Substitutions in a nanobody designed against a Nocardia YwqK family antitoxin

Target sequence: MTETARIFSLNGDEMLRVNAEELVEADYDDKYDFYYQGQPFTGEMIETTSDGEMIGVTTYRDGVPDGPEREWYPDGSLRLEGQSKNGDPVGEWREWHPNGQISRQQRFGTGGVSLWQKHWDENGQLIWDTED

Starting nanobody (VHH) sequence: QVQLVESGGGSVQAGGSLRLSCAASGYLFRYNVIAWFRQAPGKGDERVAVIKVRGGKTNYADSVKGRFTISQDNAKNTVYLQMNSLKPEDTALYYCASGGYGSRDEDDFNWGQGTQVTVSS

This is the structural model for those sequences.
Amino acid sequence: MTETARIFSLNGDEMLRVNAEELVEADYDDKYDFYYQGQPFTGEMIETTSDGEMIGVTTYRDGVPDGPEREWYPDGSLRLEGQSKNGDPVGEWREWHPNGQISRQQRFGTGGVSLWQKHWDENGQLIWDTED
Amino acid sequence: QVQLVESGGGSVQAGGSLRLSCAASGYLFRYNVIAWFRQAPGKGDERVAVIKVRGGKTNYADSVKGRFTISQDNAKNTVYLQMNSLKPEDTALYYCASGGYGSRDEDDFNWGQGTQVTVSS
């Protein structure tokens, strides 16, 4: 699917939504990840497969991740969900196997510090846990 | 509390290859950049490769261009350094470092402990 339409309002009701291929990748020594029309990007960055399936949405503020982030498998099932503040992951992040079983859960604290994490295999068996 | 753990070092004859791993204790997305440095005896630190975690842009020192490749696997929270055509001059302690958002100097990086690479002639 072509993602050329924008759902946009700067008065706080809607967010600018831009396909990642329309963003300019920042260089390795830049503190920002992406630019849009010469400015650090603010809005939702959309990622799609070559067939047009939406596989990711990442919320940016002033060129860095800030807000919710989701990724999907091409069939539309959720692969990853979390949120960031000022570039750092915060709260709980979750990942799932293609079959819908949770594969990873991790909690972040202040400054993006990992507090704990758990991993599961495709059968739902816990295979790794931190020693908190 | 962020930890980076290097592995994959060892001894190899000139012309050989090694792949180093830098495993992070959390999602790579928390880092702006991850870089590989090396320190040879009697020399200062040299940044050999760097990758921008989101976006994937890279940079290499001239001494390793065409021979070393940095890459990342976000599912494994790991950054790799593939080292080909190794020379005795590549003998060094190799370590990875991560910079957060807002970091402008390498002084703000978090550093791993390193893995030794020894290339014999």
């Amino acid at each position: 699917m072509t993602e050329t339409a924008r759902i946009f309002s700067l008065n706080g009701d809607e967010m600018l939504r831009v396909n990642a291929e329309e963003l300019v990748e920042a260089d390795y020594d830049d503190k920002y990840d992406f630019y849009y029309q010469g400015q650090p990007f603010t809005g939702e960055m959309i990622e799609t497969t070559s067939d047009g399936e939406m596989i990711g949405v990442t919320t940016y503020r002033d060129g860095v991740p800030d807000g919710p982030e989701r990724e999907w498998y091409p069939d539309g099932s959720l692969r990853l969900e979390g949120q960031s503040k000022n570039g750092d992951p915060v709260g709980e992040w979750r990942e799932w196997h293609p079959n819908g079983q949770i594969s990873r859960q991790q909690r972040f604290g202040t400054g993006g510090v990992s507090l704990w994490q758990k991993h599961w295999d495709e059968n739902g068996q816990l295979i790794w846990d931190t020693e908190d | 509390q962020v930890q980076l753990v290097e592995s994959g070092g060892g001894s190899v004859q000139a012309g050989g290859s090694l792949r180093l791993s830098c495993a992070a204790s959390g999602y790579l997305f928390r880092y702006n950049v991850i870089a590989w440095f090396r320190q040879a005896p009697g020399k200062g630190d040299e940044r050999v490769a760097v990758i921008k975690v989101r976006g994937g842009k890279t940079n290499y020192a001239d001494s390793v261009k065409g021979r070393f490749t940095i890459s990342q696997d976000n599912a494994k929270n790991t950054v790799y350094l593939q080292m080909n055509s190794l020379k005795p001059e590549d003998t060094a302690l190799y370590y990875c470092a991560s910079g957060g958002y807002g970091s402008r100097d390498e002084d703000d990086f978090n550093w791993g402990q390193g893995t030794q690479v020894t290339v014999s002639s």

The site on the antitoxin combined acidic loop residues around Y28 with strands bearing E69, W93 and R104. No binding was measured; all structures and outcomes below were computed. Numbering is sequential along each chain rather than by an antibody scheme. All substitutions were in the binder, each step starting from the incumbent, the best design so far.

Step 1. Y27->R (CDR1) and K57->W (CDR2) replaced residues lying against target R104 and E25, respectively. Predicted affinity fell sharply. The variant could not be placed reliably. Arginine beside R104 may have been repelled, and tryptophan removed a charge suited to E25.

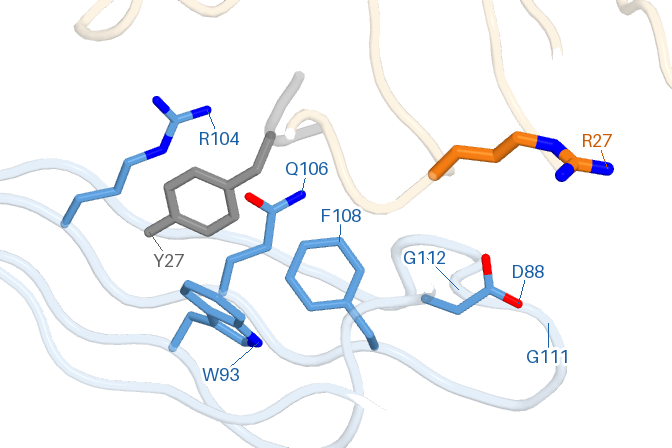
Y27->R near target W93, R104 and F108, with the old side chain gray, the new one orange and target residues blue. Throughout, dashed lines are the polar contacts of just the one model drawn; the text counts only contacts that most of the models share.

Step 2. Y31->R (CDR1) and G102->R (CDR3) changed positions without stable target contacts. The prediction flagged a large affinity loss. No dependable binding pose emerged, leaving the cause unclear.

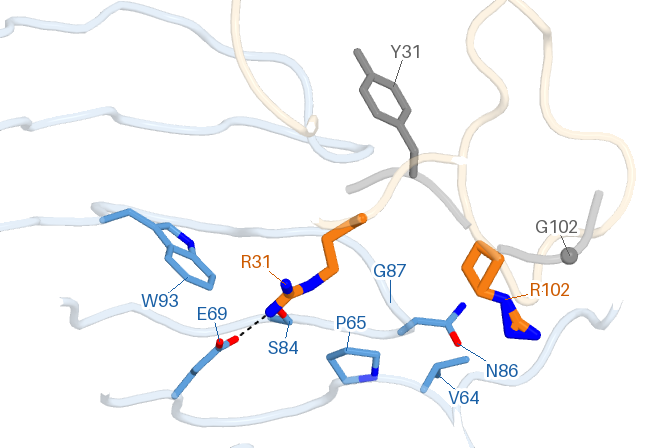
Y31->R and G102->R near target V64, P65 and E69.

Step 3. Y31->R and G102->R were combined with S103->T (CDR3), another position without a stable contact. The incumbent remained the better predicted binder. In a shifted pose, R31 formed a salt bridge with target E69 and R102 reached target K31 and V64, but binder F29 left target W93. That lost aromatic packing may have outweighed the gains.

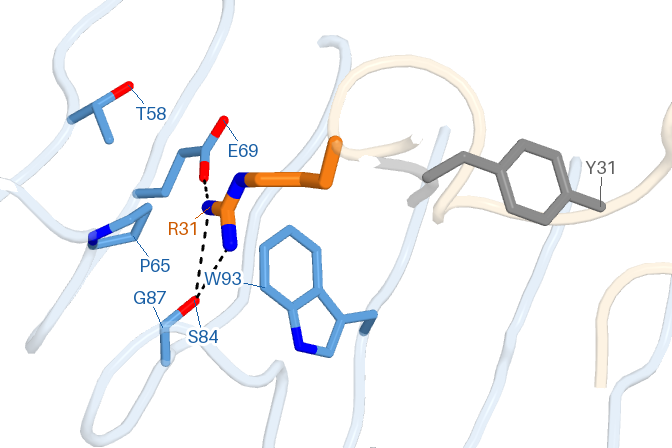
Y31->R near target P65, E69 and S84.

Step 4. F29->I (CDR1) and V50->Y (CDR2) replaced residues packed against target W93 and Y28, respectively. Modelled affinity was much lower. The binder found no convincing placement; losing one ring or crowding in another could have been responsible.

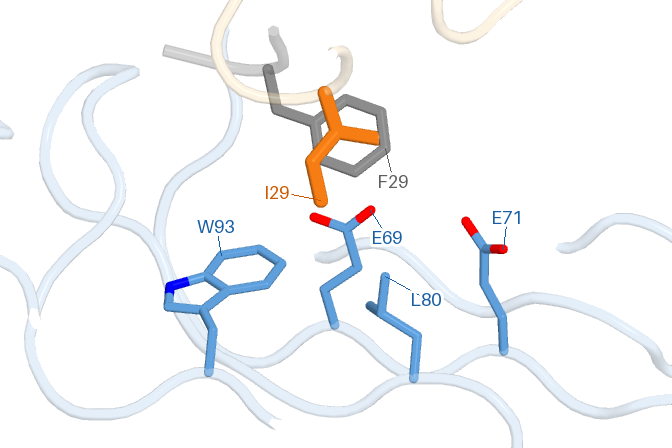
F29->I near target L80 and W93.

Step 5. G102->R and F109->W changed CDR3 positions that had no persistent hold on the target. Predicted affinity rose, and both substitutions were carried forward. R102 lay against target V64 and G87, hydrogen-bonded to the N86 backbone and formed a salt bridge with D88. W109 made no stable contact, while binder Y31 gained packing on target P89. A long cationic side chain plausibly suited this acidic loop, although its effect was not isolated.

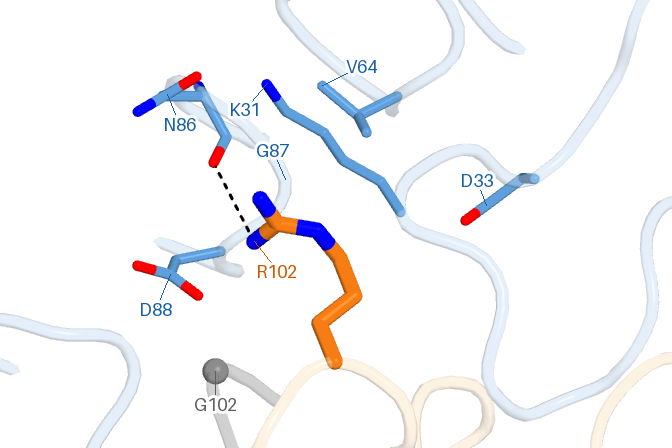
G102->R near target V64, N86, G87 and D88.

Step 6. F29->L, Y31->P and G55->F (CDR2) were introduced together. F29 had packed on target P89, W93 and F108; Y31 now touched P65, P89 and W93 and hydrogen-bonded to E69 and S84; G55 had no stable partner. A large affinity loss was predicted. The pose moved, L29 lost target P89 and P31 disengaged, while F55 reached target F34 and M45. The damage to CDR1 probably outweighed that new packing.

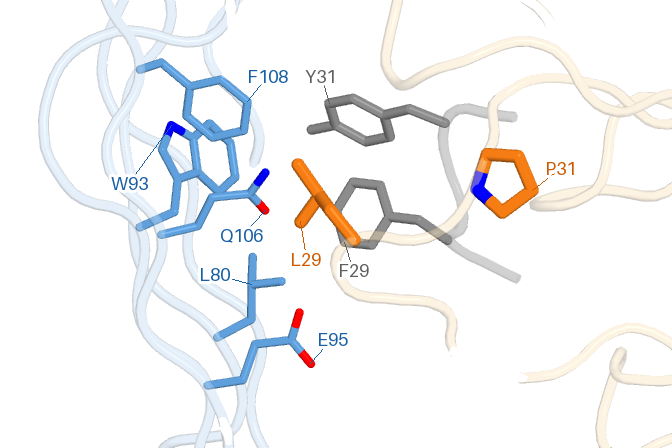
Y31->P and F29->L near target L80, W93 and F108.

Step 7. G26->N (CDR1) and Y101->W (CDR3) replaced a glycine grazing target Q117, H119 and W128 and a tyrosine hydrogen-bonded to target D33. The incumbent was predicted to bind better. N26 hydrogen-bonded to target Q117 and W101 packed on D33 and P65, but the hydroxyl bond to D33 disappeared and binder R30 left target L80. These losses may have exceeded the gains.

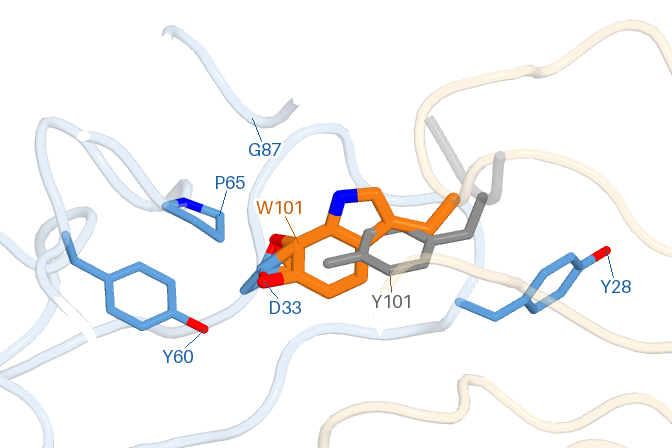
Y101->W near target Y28, D33 and P65.

Step 8. Y27->K and Y101->F removed tyrosines hydrogen-bonded to target E95 and D33, respectively; Y27 had also packed on target R104 and H119. Computed affinity was far lower. The pose changed, with K27 only skimming those partners and F101 moving to target P89 and F108. Lysine probably could not supply the flat surface and hydroxyl that had anchored position 27.

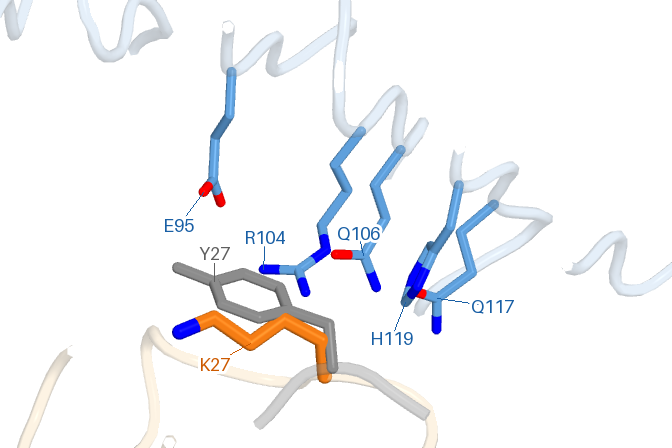
Y27->K near target E95, R104 and H119.

Step 9. F29->T and Y31->G removed the CDR1 rings that covered target P89 and W93. Predicted affinity dropped steeply. T29 retained only target F108, and G31 had no lasting contact. The small residues probably left this hydrophobic patch uncovered.

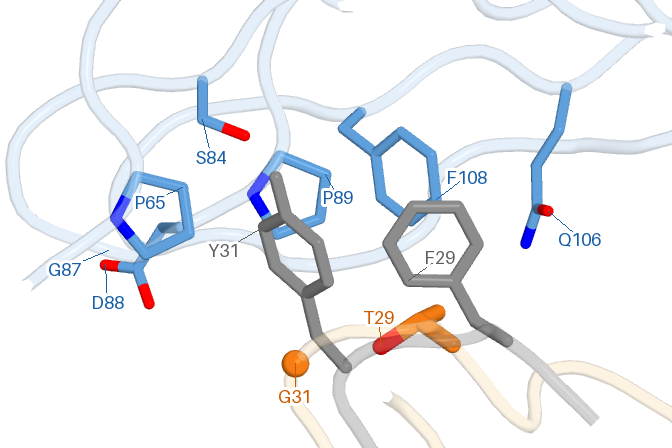
Y31->G and F29->T near target P65, P89 and F108.

Step 10. Y31->D and Y101->F replaced tyrosines hydrogen-bonded to the target, the first to E69 and S84 and the second to D33. The model indicated a large affinity loss. D31 disengaged, while F101 packed on target Y28 and D33 without the hydrogen bond. A short acidic side chain was probably ill suited to the neighborhood of target E69.

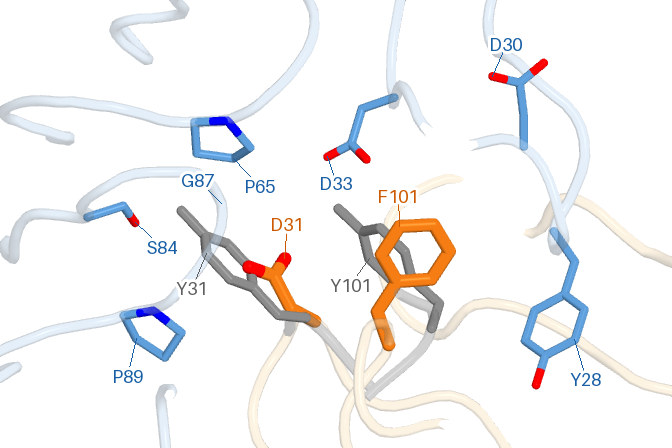
Y31->D and Y101->F near target Y28, D33 and P65.

Step 11. V33->P (CDR1) and R102->G replaced a valine brushing target Y28 and the arginine paired with target D88. The incumbent was by far the better predicted binder. The variant had no reliable pose, possibly because the CDR3 anchor was gone or proline distorted CDR1.

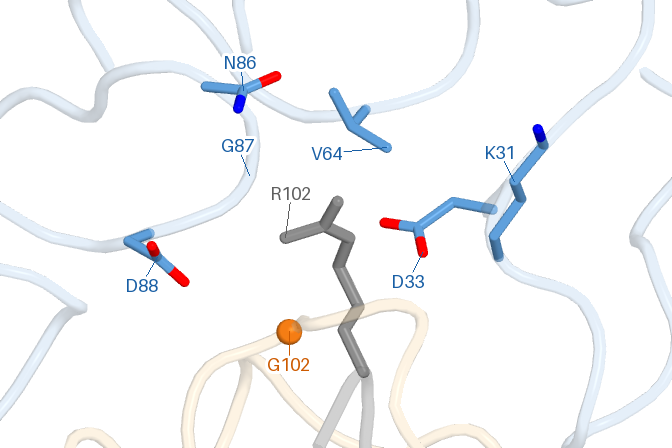
R102->G near target V64, G87 and D88.

Step 12. G55->F and G100->P (CDR3) replaced glycines without stable target contacts. Modelled affinity was higher, and both substitutions were retained. F55 packed on target F34, M45 and E47, while P100 stayed clear of the target. Binder R54 and R102 gained salt bridges with target E71 and D33, respectively, although Y31 left target P89. The ring probably covered a partly hydrophobic patch, and proline may have stiffened CDR3; their contributions were not separated.

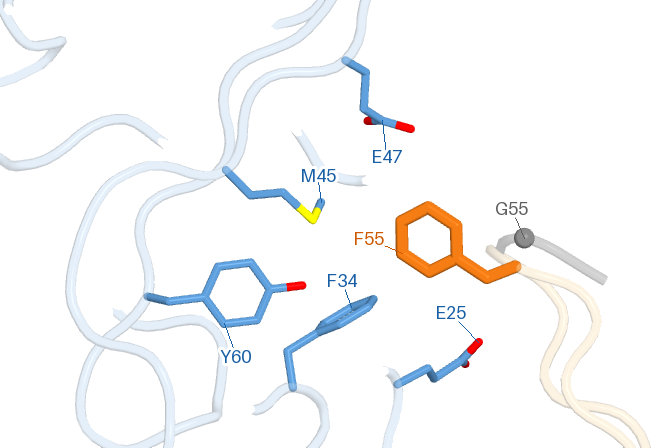
G55->F near target F34, M45 and E47.

Step 13. Y27->F, F29->V and R30->I altered CDR1. Y27 had hydrogen-bonded to target E95, F29 had packed on W93, and R30 had formed salt bridges with E69 and E71 despite lying near R79. Predicted affinity fell sharply. No trustworthy pose was obtained. Losing a hydroxyl, a ring and a charge together probably stripped the loop of its anchors.

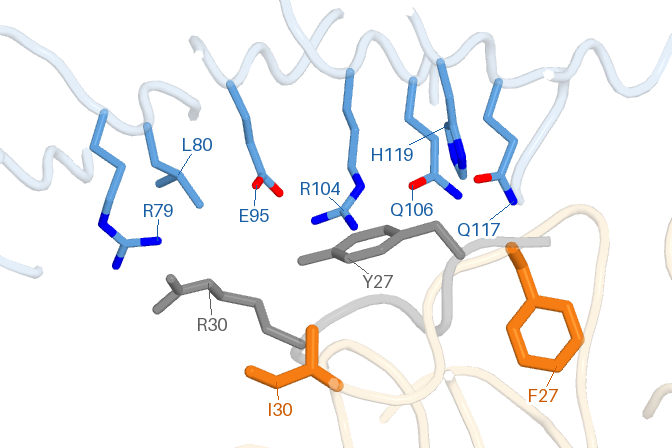
Y27->F and R30->I near target R79, L80 and E95.

Step 14. Y31->R and S103->T replaced a tyrosine touching target P65, E69 and W93 and a serine with no stable partner. A large affinity loss was flagged in the prediction. R31 formed a salt bridge with target E69 and contacted S84 and W93. However, binder Y27 lost its backbone hydrogen bond to target Q117, and binder K52 its salt bridge with target D33. These changes did not readily explain so large a drop.

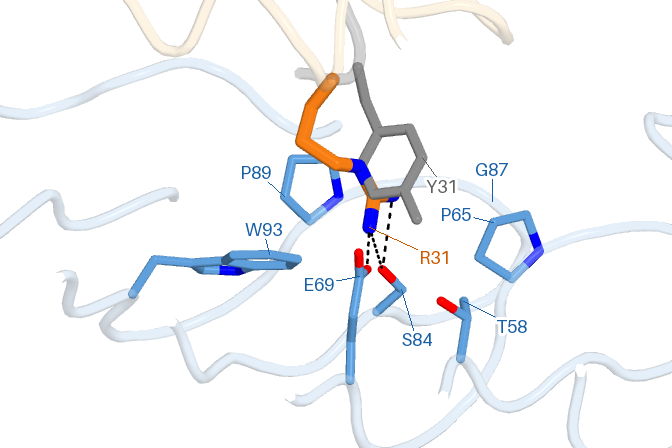
Y31->R near target E69, S84 and W93.

Step 15. Y31->R and S103->T were combined with V53->T (CDR2). Y31 had touched target P65, E69 and W93, whereas the other two had no stable contacts. The variant was predicted to outperform the incumbent, and all three substitutions were kept. R31 packed on target P65 and paired with E69, T103 grazed Y28 and D29, and binder R47 regained a hydrogen bond to target Y28. Only V53->T distinguished this variant from step 14, yet T53 had no stable contact. It may have acted indirectly through the shape of CDR2.

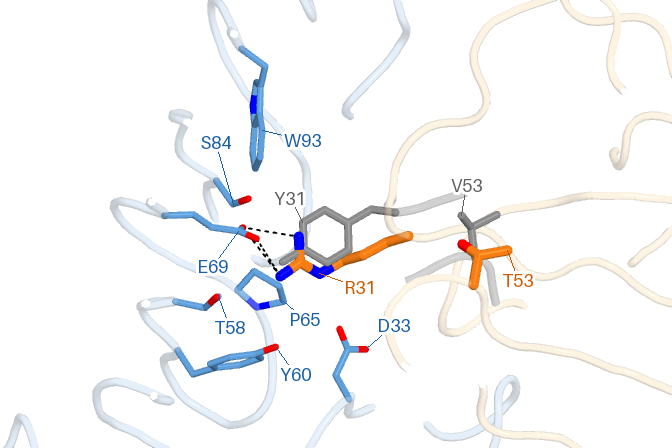
Y31->R and V53->T near target T58, P65 and E69.

Step 16. V50->Y, R54->Y (CDR2) and Y101->F were introduced together. V50 had packed on target Y28 and Y101 on D33, while R54 had formed salt bridges with E47, E69 and E71. Computed affinity was much lower. Y50 added hydrogen bonds to target D27 and Y28, and F101 reached F34, but Y54 held only E47. Removing the positive charge from this glutamate cluster was the likeliest cause.

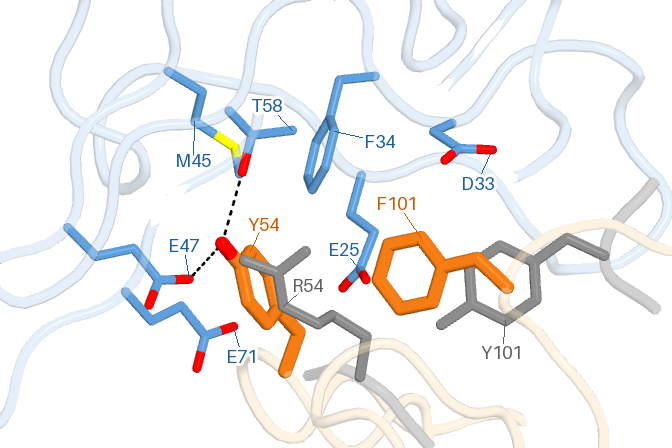
R54->Y and Y101->F near target D33, F34, E47 and E71.

Step 17. F55->G and R102->G restored the starting glycines. F55 had covered target E25, F34, M45 and E47, while R102 had lain along D30 to D33 and V64, with a salt bridge to D33. Predicted affinity dropped steeply. G55 scarcely reached the target, G102 made only a backbone hydrogen bond to target D30, and the pose shifted, pulling binder Y27 off target E95 and R104. The two side chains probably helped to hold the whole binder in place.

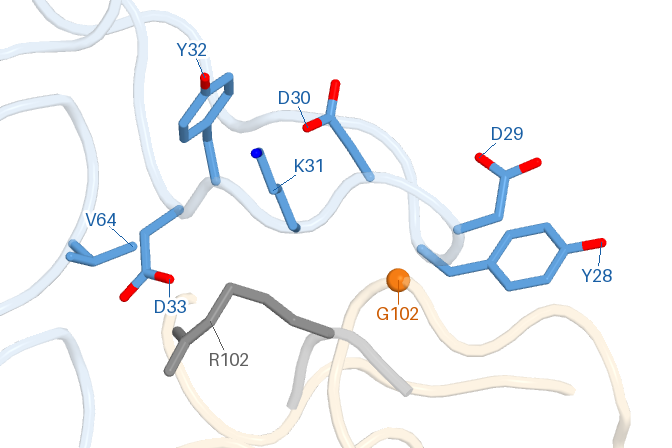
R102->G near target Y28, D30, D33 and V64.

The best design came from step 15 and carried Y31->R, V53->T, G55->F, G100->P, G102->R, S103->T and F109->W. It had a confidently modelled interface and was predicted to bind far better than the start.

Final sequence: QVQLVESGGGSVQAGGSLRLSCAASGYLFRRNVIAWFRQAPGKGDERVAVIKTRFGKTNYADSVKGRFTISQDNAKNTVYLQMNSLKPEDTALYYCASGPYRTRDEDDWNWGQGTQVTVSS

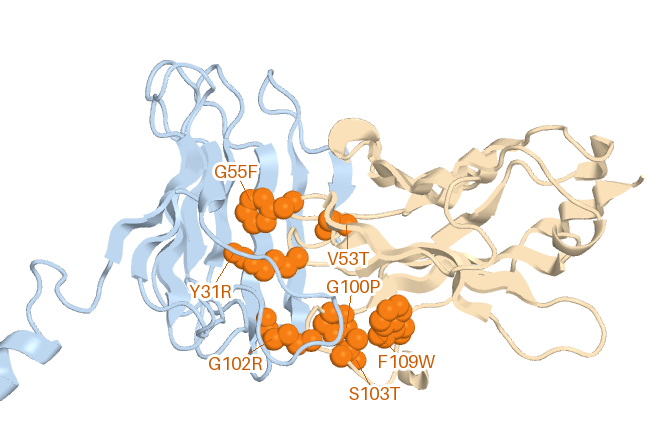
The final complex, with the target pale blue, the binder pale orange and side chains differing from the start as orange spheres.

Against this target, the predictions favored positive charges facing the acidic surface, flanked by aromatic packing. Binder R30 and R54 met target E69 and E71, R102 met D33, and K52 and K57 met E25 and D27. Among the rings, binder Y27 bridged target E95 and R104, F29 covered P89, W93 and F108, F55 lay on F34 and M45, and Y101 rested on D33. Target Y28 was enclosed by binder V33, R47, V50, K52 and W109. Position 31 accommodated tyrosine or arginine, the latter favored only alongside T53 and T103.

The predictions disfavored variants with basic residues at binder position 27, smaller side chains at 29, or glycine, proline or aspartate at 31. The same held for those that replaced Y101, enlarged V50 to tyrosine or removed the arginines at 30, 54 or 102. Because substitutions were made in combination, these preferences for individual positions remained inferences.